Nanobody variants against Clostridial Gmk

Target, Gmk from Clostridia: MDKIVCLVGESGSGKSTITELLEKEGYNYIQSYTTRKPRFEGEKGHIFIGDSNIAYINGTISKNELTSDVIAYTFFNGNHYWATKEQYQGKGISVYIIDPSGVKYLKEKVTDAETVVIYLKCDKEVRLLRMLKERDPKAVRDRLKNDREVFKIIQCDYVVDSNRKVEEILEDVKSIIGGEIFSIE

Starting nanobody, numbered sequentially along its chain: EVQLVESGGGLVQAGGSLRLFCAASGFEVDDYLTAWLRQAPGKRREWVAMIYLLGATNYADSVKDRFTISRDNAKNTVSLQMNSLKPEDTAIYFCAAHSFRARPDTGITLHWGQGTQVTVSS

Computed backbone of the complex, before any changes:
Amino acid sequence: MDKIVCLVGESGSGKSTITELLEKEGYNYIQSYTTRKPRFEGEKGHIFIGDSNIAYINGTISKNELTSDVIAYTFFNGNHYWATKEQYQGKGISVYIIDPSGVKYLKEKVTDAETVVIYLKCDKEVRLLRMLKERDPKAVRDRLKNDREVFKIIQCDYVVDSNRKVEEILEDVKSIIGGEIFSIE
Amino acid sequence: EVQLVESGGGLVQAGGSLRLFCAASGFEVDDYLTAWLRQAPGKRREWVAMIYLLGATNYADSVKDRFTISRDNAKNTVSLQMNSLKPEDTAIYFCAAHSFRARPDTGITLHWGQGTQVTVSS
Repeated sequence: MDKIVCLVGESGSGKSTITELLEKEGYNYIQSYTTRKPRFEGEKGHIFIGDSNIAYINGTISKNELTSDVIAYTFFNGNHYWATKEQYQGKGISVYIIDPSGVKYLKEKVTDAETVVIYLKCDKEVRLLRMLKERDPKAVRDRLKNDREVFKIIQCDYVVDSNRKVEEILEDVKSIIGGEIFSIE
Repeated sequence: EVQLVESGGGLVQAGGSLRLFCAASGFEVDDYLTAWLRQAPGKRREWVAMIYLLGATNYADSVKDRFTISRDNAKNTVSLQMNSLKPEDTAIYFCAAHSFRARPDTGITLHWGQGTQVTVSS
């Protein structure tokens, strides 16, 4: 049976870094499709559809209700972001970065795979320092404010302390995933 | 077709050592997440050691510093060196492999060996 491992955590918790390292280890990563144009050549993290696939967009996400193939959807800053069942079906373990509301929707839409939620728990002070290395202070403040509301209530199967070095976080995440792969009932 | 065949099990006295081997066919061992698991009488099967695609290893707390998982890509084998064995290590030991992509012909992502018995006498 397929499993979707959801990595959940506030901005600056290390989700993207851990996911990139997991992908190098051979884990299937569910990349969101998006209508947003890449900000620079070779931008990673999304499957960029652009305007050239408008029939697909209109048939999949332009209606008031999403098709059964869509497992996650958001509209943000004028652009659509989504994922589909074909990205995990038949692939065993898949890893997916998602927020708490997306996990709820995923559990409702996906009946042919189990979901496992790993919360990367990180202190605000550590997240602040990490974000300031890559973002201006205004953007960091906006993300911290948004995260406070989005992450008020988190239902998860595992909690991993992500205040630590990337290697330690990755080791724990891989141990959890390995246990889920090889668990027998 | 994927196959995993364990060998090297047997009877050993407490404090002794044993080396298990898992011969793989139908796939390359460095393309899969491979693991050793064990099932003691009346217990659930539990993983004890894993080796990842890039060669990193992970161990259950109960066997850490006593067991060593390794692989030989030339022979297409994974092995488990078990040292300082205890009676509680008595179990059937299984080799398992997870393909990160389903096999096109079967849809299977998780493969098991038949197991090999390890008995540690006091």

Every structure and binding outcome here was computed, and nothing was measured.

1. Y52N, in CDR2, was predicted to be deleterious. The binder's Tyr52 had rested against target Lys174 and hydrogen-bonded to its backbone, whereas the mutant could not be placed reliably. Asparagine probably lacked the reach and ring surface to do either job. The starting design remained the running best.

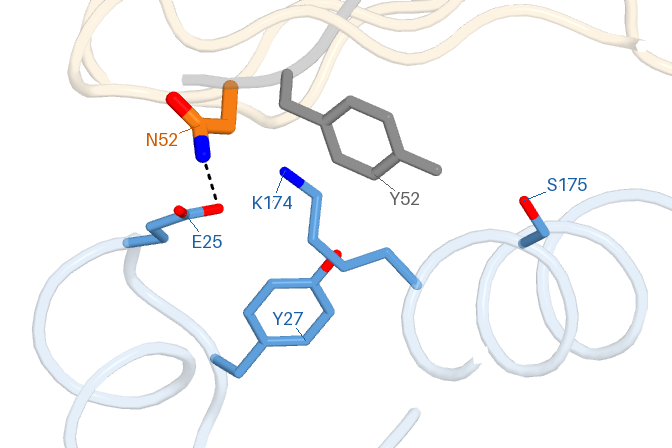
Y52N near target Glu25, Tyr27, Lys174 and Ser175, with the old side chain in gray, the new one in orange and target residues in blue. Only one of the repeated predictions is pictured each time, with dashes for its possible hydrogen bonds; the text goes by what most predictions agree on, which may be fewer bonds.

2. With T109Y in CDR3, computed binding went down sharply. The binder's Thr109 had lain against Lys91 and Gly92 in a target loop, and the mutant had no dependable pose. A spot so close to the target backbone may have had too little room for an aromatic ring.

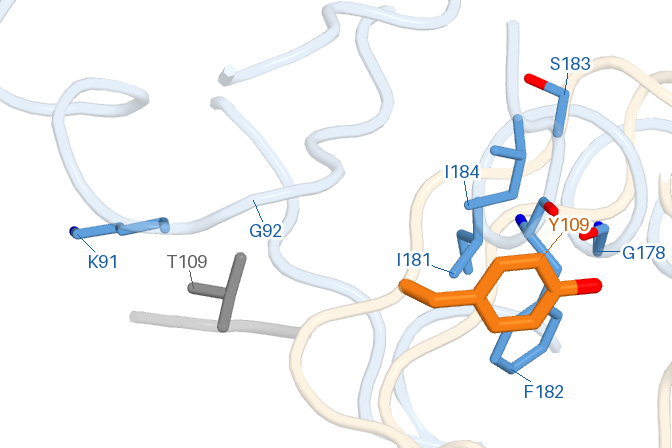
T109Y laid onto the earlier pose, with target Lys91, Gly92, Ile181 and Phe182.

3. The CDR2 substitution M50S was predicted to be strongly deleterious. The binder's Met50 had covered target Gly178 and Phe182; with serine, the arrangement of the complex became uncertain. A short polar side chain presumably left this nonpolar patch unfilled.

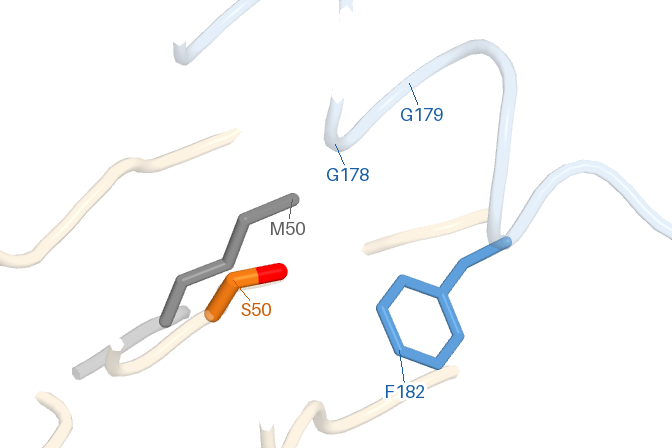
M50S beside target Gly178, Gly179 and Phe182.

4. Y52N was combined with A102V in CDR3, and computed binding went down steeply. Besides the Tyr52 contact with target Lys174, the running best had Ala102 touching target Gly90, their backbones hydrogen-bonded. No trustworthy pose emerged for the mutant. The drop exceeded that for Y52N alone, suggesting that branched valine added a cost here, perhaps by hindering the close approach of the backbones.

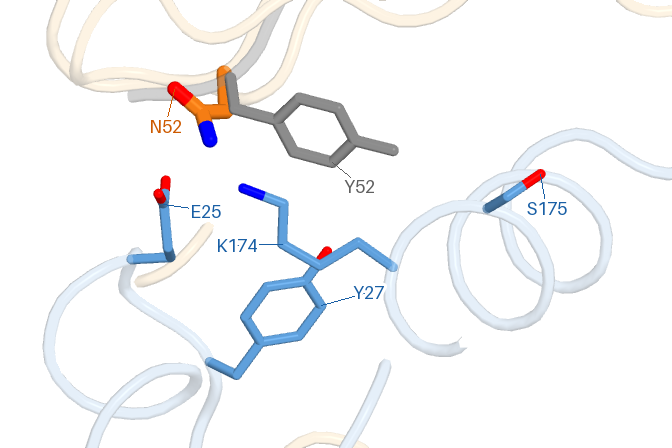
Y52N overlaid on the earlier pose, with target Glu25, Tyr27, Lys174 and Ser175.

5. A56S in CDR2 and F100L in CDR3 were together predicted to be beneficial. The binder's Ala56 had only grazed target Lys174, while Ser56 hydrogen-bonded to it. Leu100 kept the phenylalanine's contacts with target Gly26 and Tyr27 and added a backbone-to-backbone hydrogen bond with target Ile93. Elsewhere, binder Asn58 and Arg101 gained hydrogen bonds to the backbones of target Glu171 and Tyr27, respectively, while binder Ala102 and Thr109 stopped packing against target Gly90 and Gly92. The new bonds may have outweighed those losses, but neither substitution could be credited alone. Both were carried forward in the running best.

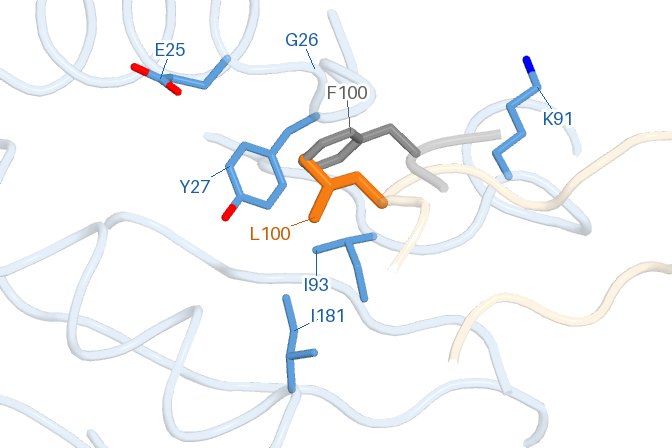
F100L among target Gly26, Tyr27, Ile93 and Ile181.

6. L100R sent computed binding far down. The binder's Leu100 had contacted target Gly26, Tyr27 and Ile93, but the arginine mutant found no well-defined position. A long, charged side chain was probably hard to accommodate against this largely nonpolar surface.

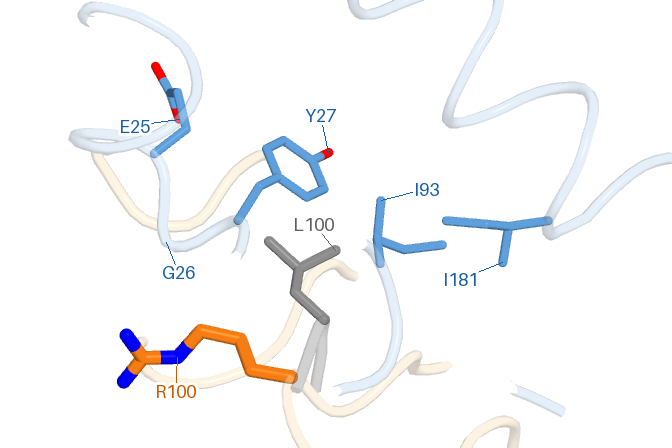
L100R with target Gly26, Tyr27 and Ile93.

7. At the same position, L100Y was predicted to be highly deleterious. The binder's Tyr100 lay against target Glu25, Gly26 and Tyr27 and hydrogen-bonded to the Glu25 backbone, but the backbone bond to target Ile93 was gone. The larger ring may have shifted the loop at a cost its new contacts could not repay. Leu100 stayed.

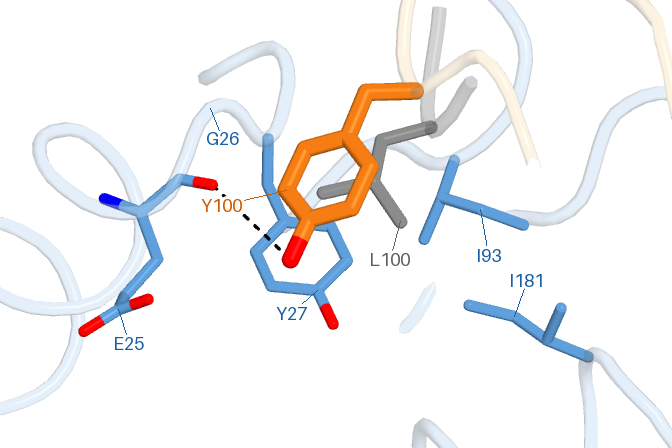
L100Y with target Glu25, Gly26, Tyr27 and Ile93.

8. After H98M in CDR3, computed binding went down markedly. The binder's His98 had nestled against target Ile93, Ile181 and Phe182, and the mutant's placement was unreliable. Although those neighbours were hydrophobic, flexible methionine apparently could not stand in for the compact, flat imidazole.

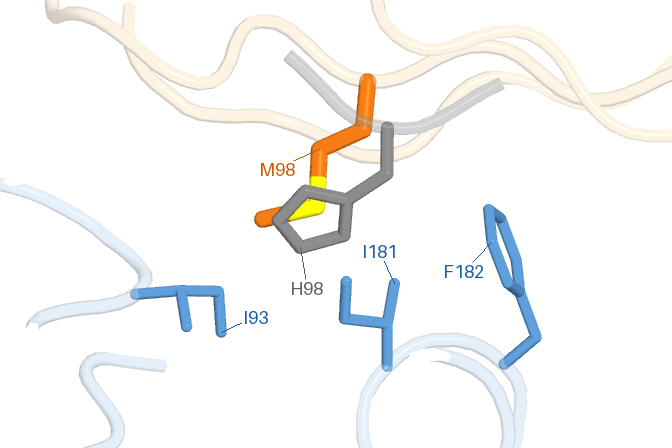
H98M near target Ile93, Ile181 and Phe182.

9. M50Y was predicted to be severely deleterious. The fit of binder Met50 over target Gly178 and Phe182 gave way to a poorly defined complex. With serine probably too small and tyrosine too bulky and rigid, the site seemed to favor a pliable, nonpolar side chain of methionine's size.

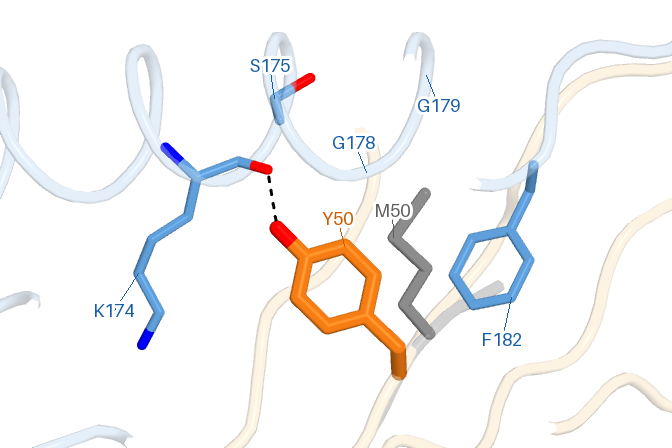
M50Y beside target Lys174, Ser175, Gly178 and Phe182.

10. With R101G in CDR3, computed binding went down a long way. The binder's Arg101 had stretched along target Gly26, Tyr27 and Asn28, hydrogen-bonding to the backbones of Gly26 and Tyr27. The mutant gave no credible pose. Glycine removed the whole side chain and may also have loosened the loop.

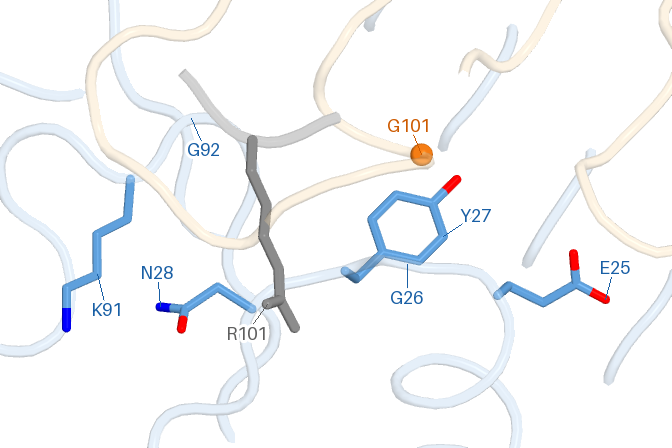
R101G laid onto the earlier pose, with target Gly26, Tyr27 and Asn28.

11. The CDR3 substitution L110T was predicted to be beneficial. Like leucine, binder Thr110 touched target Phe182, so the contact changes lay elsewhere. Binder Trp47 gained contact with target Ser175. Binder Tyr52 now leaned on target Glu25 and hydrogen-bonded to target Tyr27 instead of the Lys174 backbone. Binder Leu54 and His98 lost their packing against target Glu25 and Ile93, respectively. The smaller residue perhaps let the nanobody settle differently around target Phe182. This mutant became the running best.

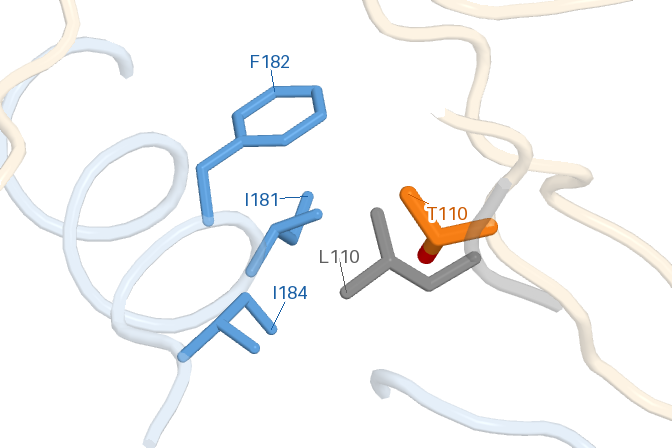
L110T next to target Ile181, Phe182 and Ile184.

12. L33T, in CDR1, brought computed binding down. Binder Thr33 still met target Phe182, as leucine had, but framework Leu37 no longer did. Binder Tyr52 gave up its contact with target Glu25 and its bond to Tyr27, returning to the target's Lys174 backbone, and binder Leu54 regained target Glu25. The shorter, more polar side chain seemed to undo part of the preceding rearrangement.

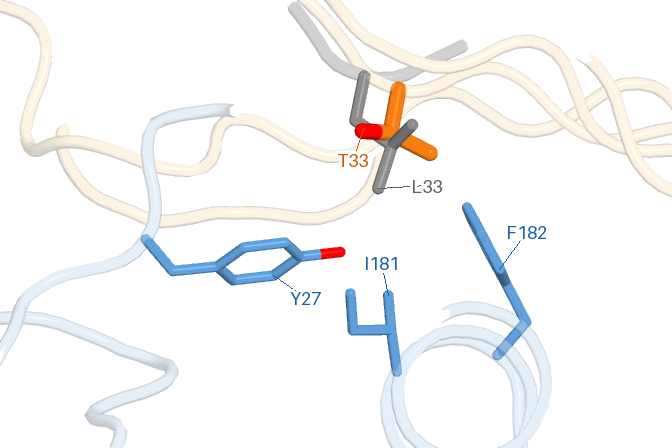
L33T with target Tyr27, Ile181 and Phe182.

13. The CDR2 pair L53D and Y59R was predicted to be strongly deleterious. Binder Leu53 and Tyr59 had merely brushed target Glu25 and Ser175, respectively, yet the mutant could not be positioned with confidence. Such faint contacts explained little. Aspartate might have been repelled by target Glu25, but the effects of the substitutions were not separated.

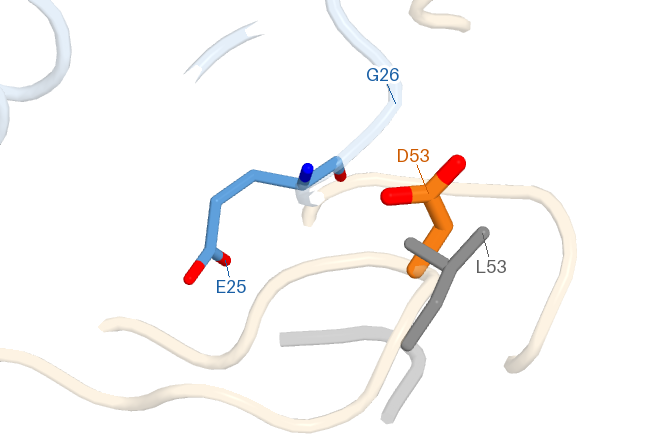
L53D near target Glu25 and Gly26.

14. With H98Y, computed binding went down heavily. In the running best, His98 sat against target Ile181 and Phe182; with tyrosine, the pose was uncertain. Since neither a larger ring nor methionine served, histidine's particular size and polarity probably mattered.

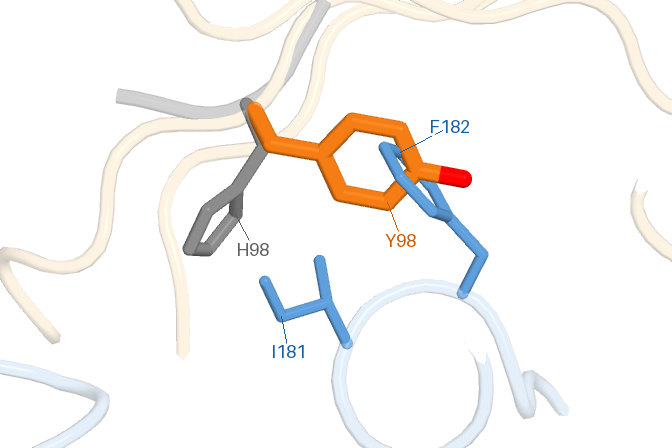
H98Y overlaid on the earlier pose, with target Ile181 and Phe182.

15. L33K was predicted to be very deleterious. Binder Leu33 had pressed against target Phe182, and the lysine mutant yielded no reliable complex. Burying a charge beside that ring was likely costly, consistent with the milder loss for uncharged threonine.

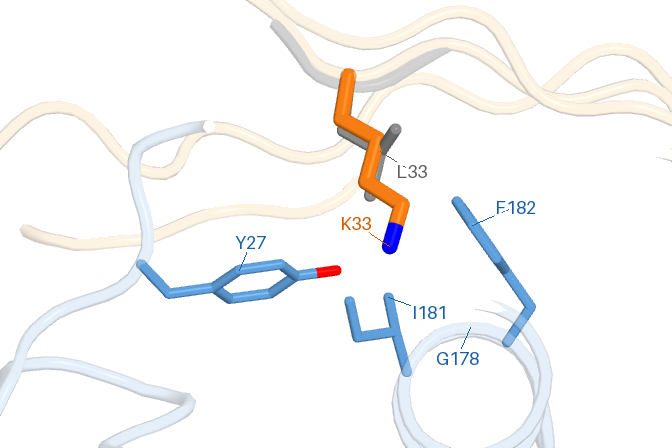
L33K laid onto the earlier pose, with target Tyr27, Gly178, Ile181 and Phe182.

16. With L53P in CDR2, computed binding went up. Binder Pro53, like the leucine before it, made only marginal contact with target Glu25, so the contacts did not explain the gain. Proline restricts the backbone and may have steadied the loop carrying binder Tyr52. The substitution joined the running best.

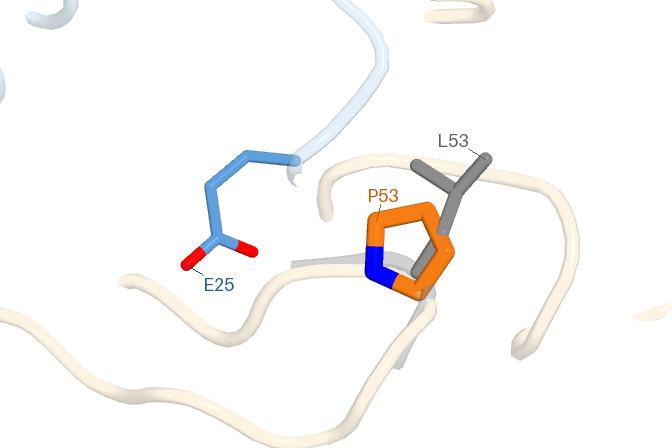
L53P beside target Glu25.

17. Y52F in CDR2 and I108F in CDR3 were jointly predicted to be deleterious. Binder Phe52 preserved the packing against target Glu25, Tyr27 and Lys174 but, lacking a hydroxyl, lost the hydrogen bond to Tyr27. Binder Phe108 kept isoleucine's contacts with target Lys91 and Gly92 and also reached Gly90. The missing bond was a plausible cause, although neither substitution was tried alone. Neither was kept.

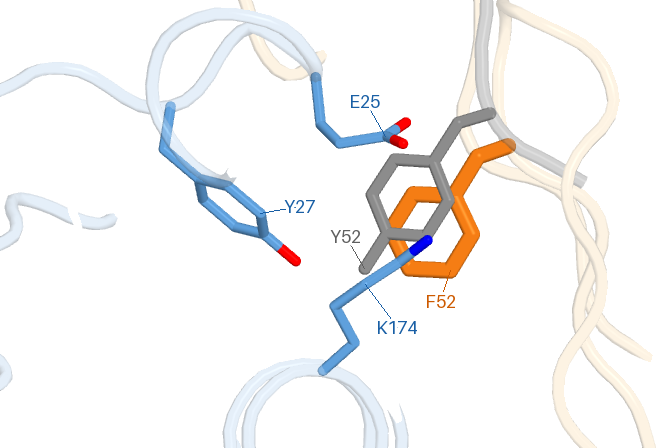
Y52F among target Glu25, Tyr27 and Lys174.

The overall best was mutant 16, which carried L53P, A56S, F100L and L110T and had far better computed binding than the start.

Final sequence: EVQLVESGGGLVQAGGSLRLFCAASGFEVDDYLTAWLRQAPGKRREWVAMIYPLGSTNYADSVKDRFTISRDNAKNTVSLQMNSLKPEDTAIYFCAAHSLRARPDTGITTHWGQGTQVTVSS

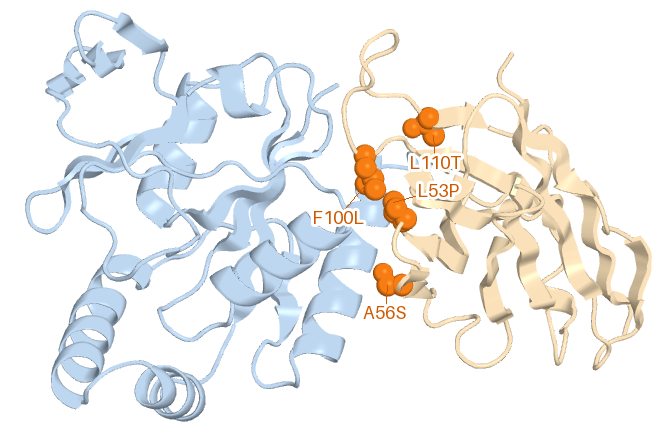
The whole final complex, with the target in pale blue, the binder in pale orange and side chains that differ from the start as orange spheres.

The predictions favored a snug, mostly nonpolar cradle for target Phe182, formed by binder Leu33, Ala35, Leu37, Met50, Ala96, His98, Thr110 and Trp112. Fit seemed to matter as much as hydrophobicity: among the residues tried, leucine did best at 33, flexible methionine at 50, compact histidine at 98 and the smaller threonine at 110.

Against target Glu25 to Tyr27, they favored a binder with a hydroxyl-bearing ring at 52, proline beside it at 53 and a medium aliphatic side chain at 100. Arginine was preferred to glycine at binder position 101, although it was not among the final contacts. Polar binder residues suited the target helix from Glu171 to Ser175: Ser56 hydrogen-bonded to target Lys174 as well as Glu25, Asn58 bonded to target Ser175 and the Glu171 backbone, and framework Lys64 formed a salt bridge with target Glu171.

In the binder, the predictions argued against positive charge at 33 or 100, tyrosine at 50, 98, 100 or 109, short polar side chains at 33, 50 or 52, and the pairing of Asp53 with Arg59.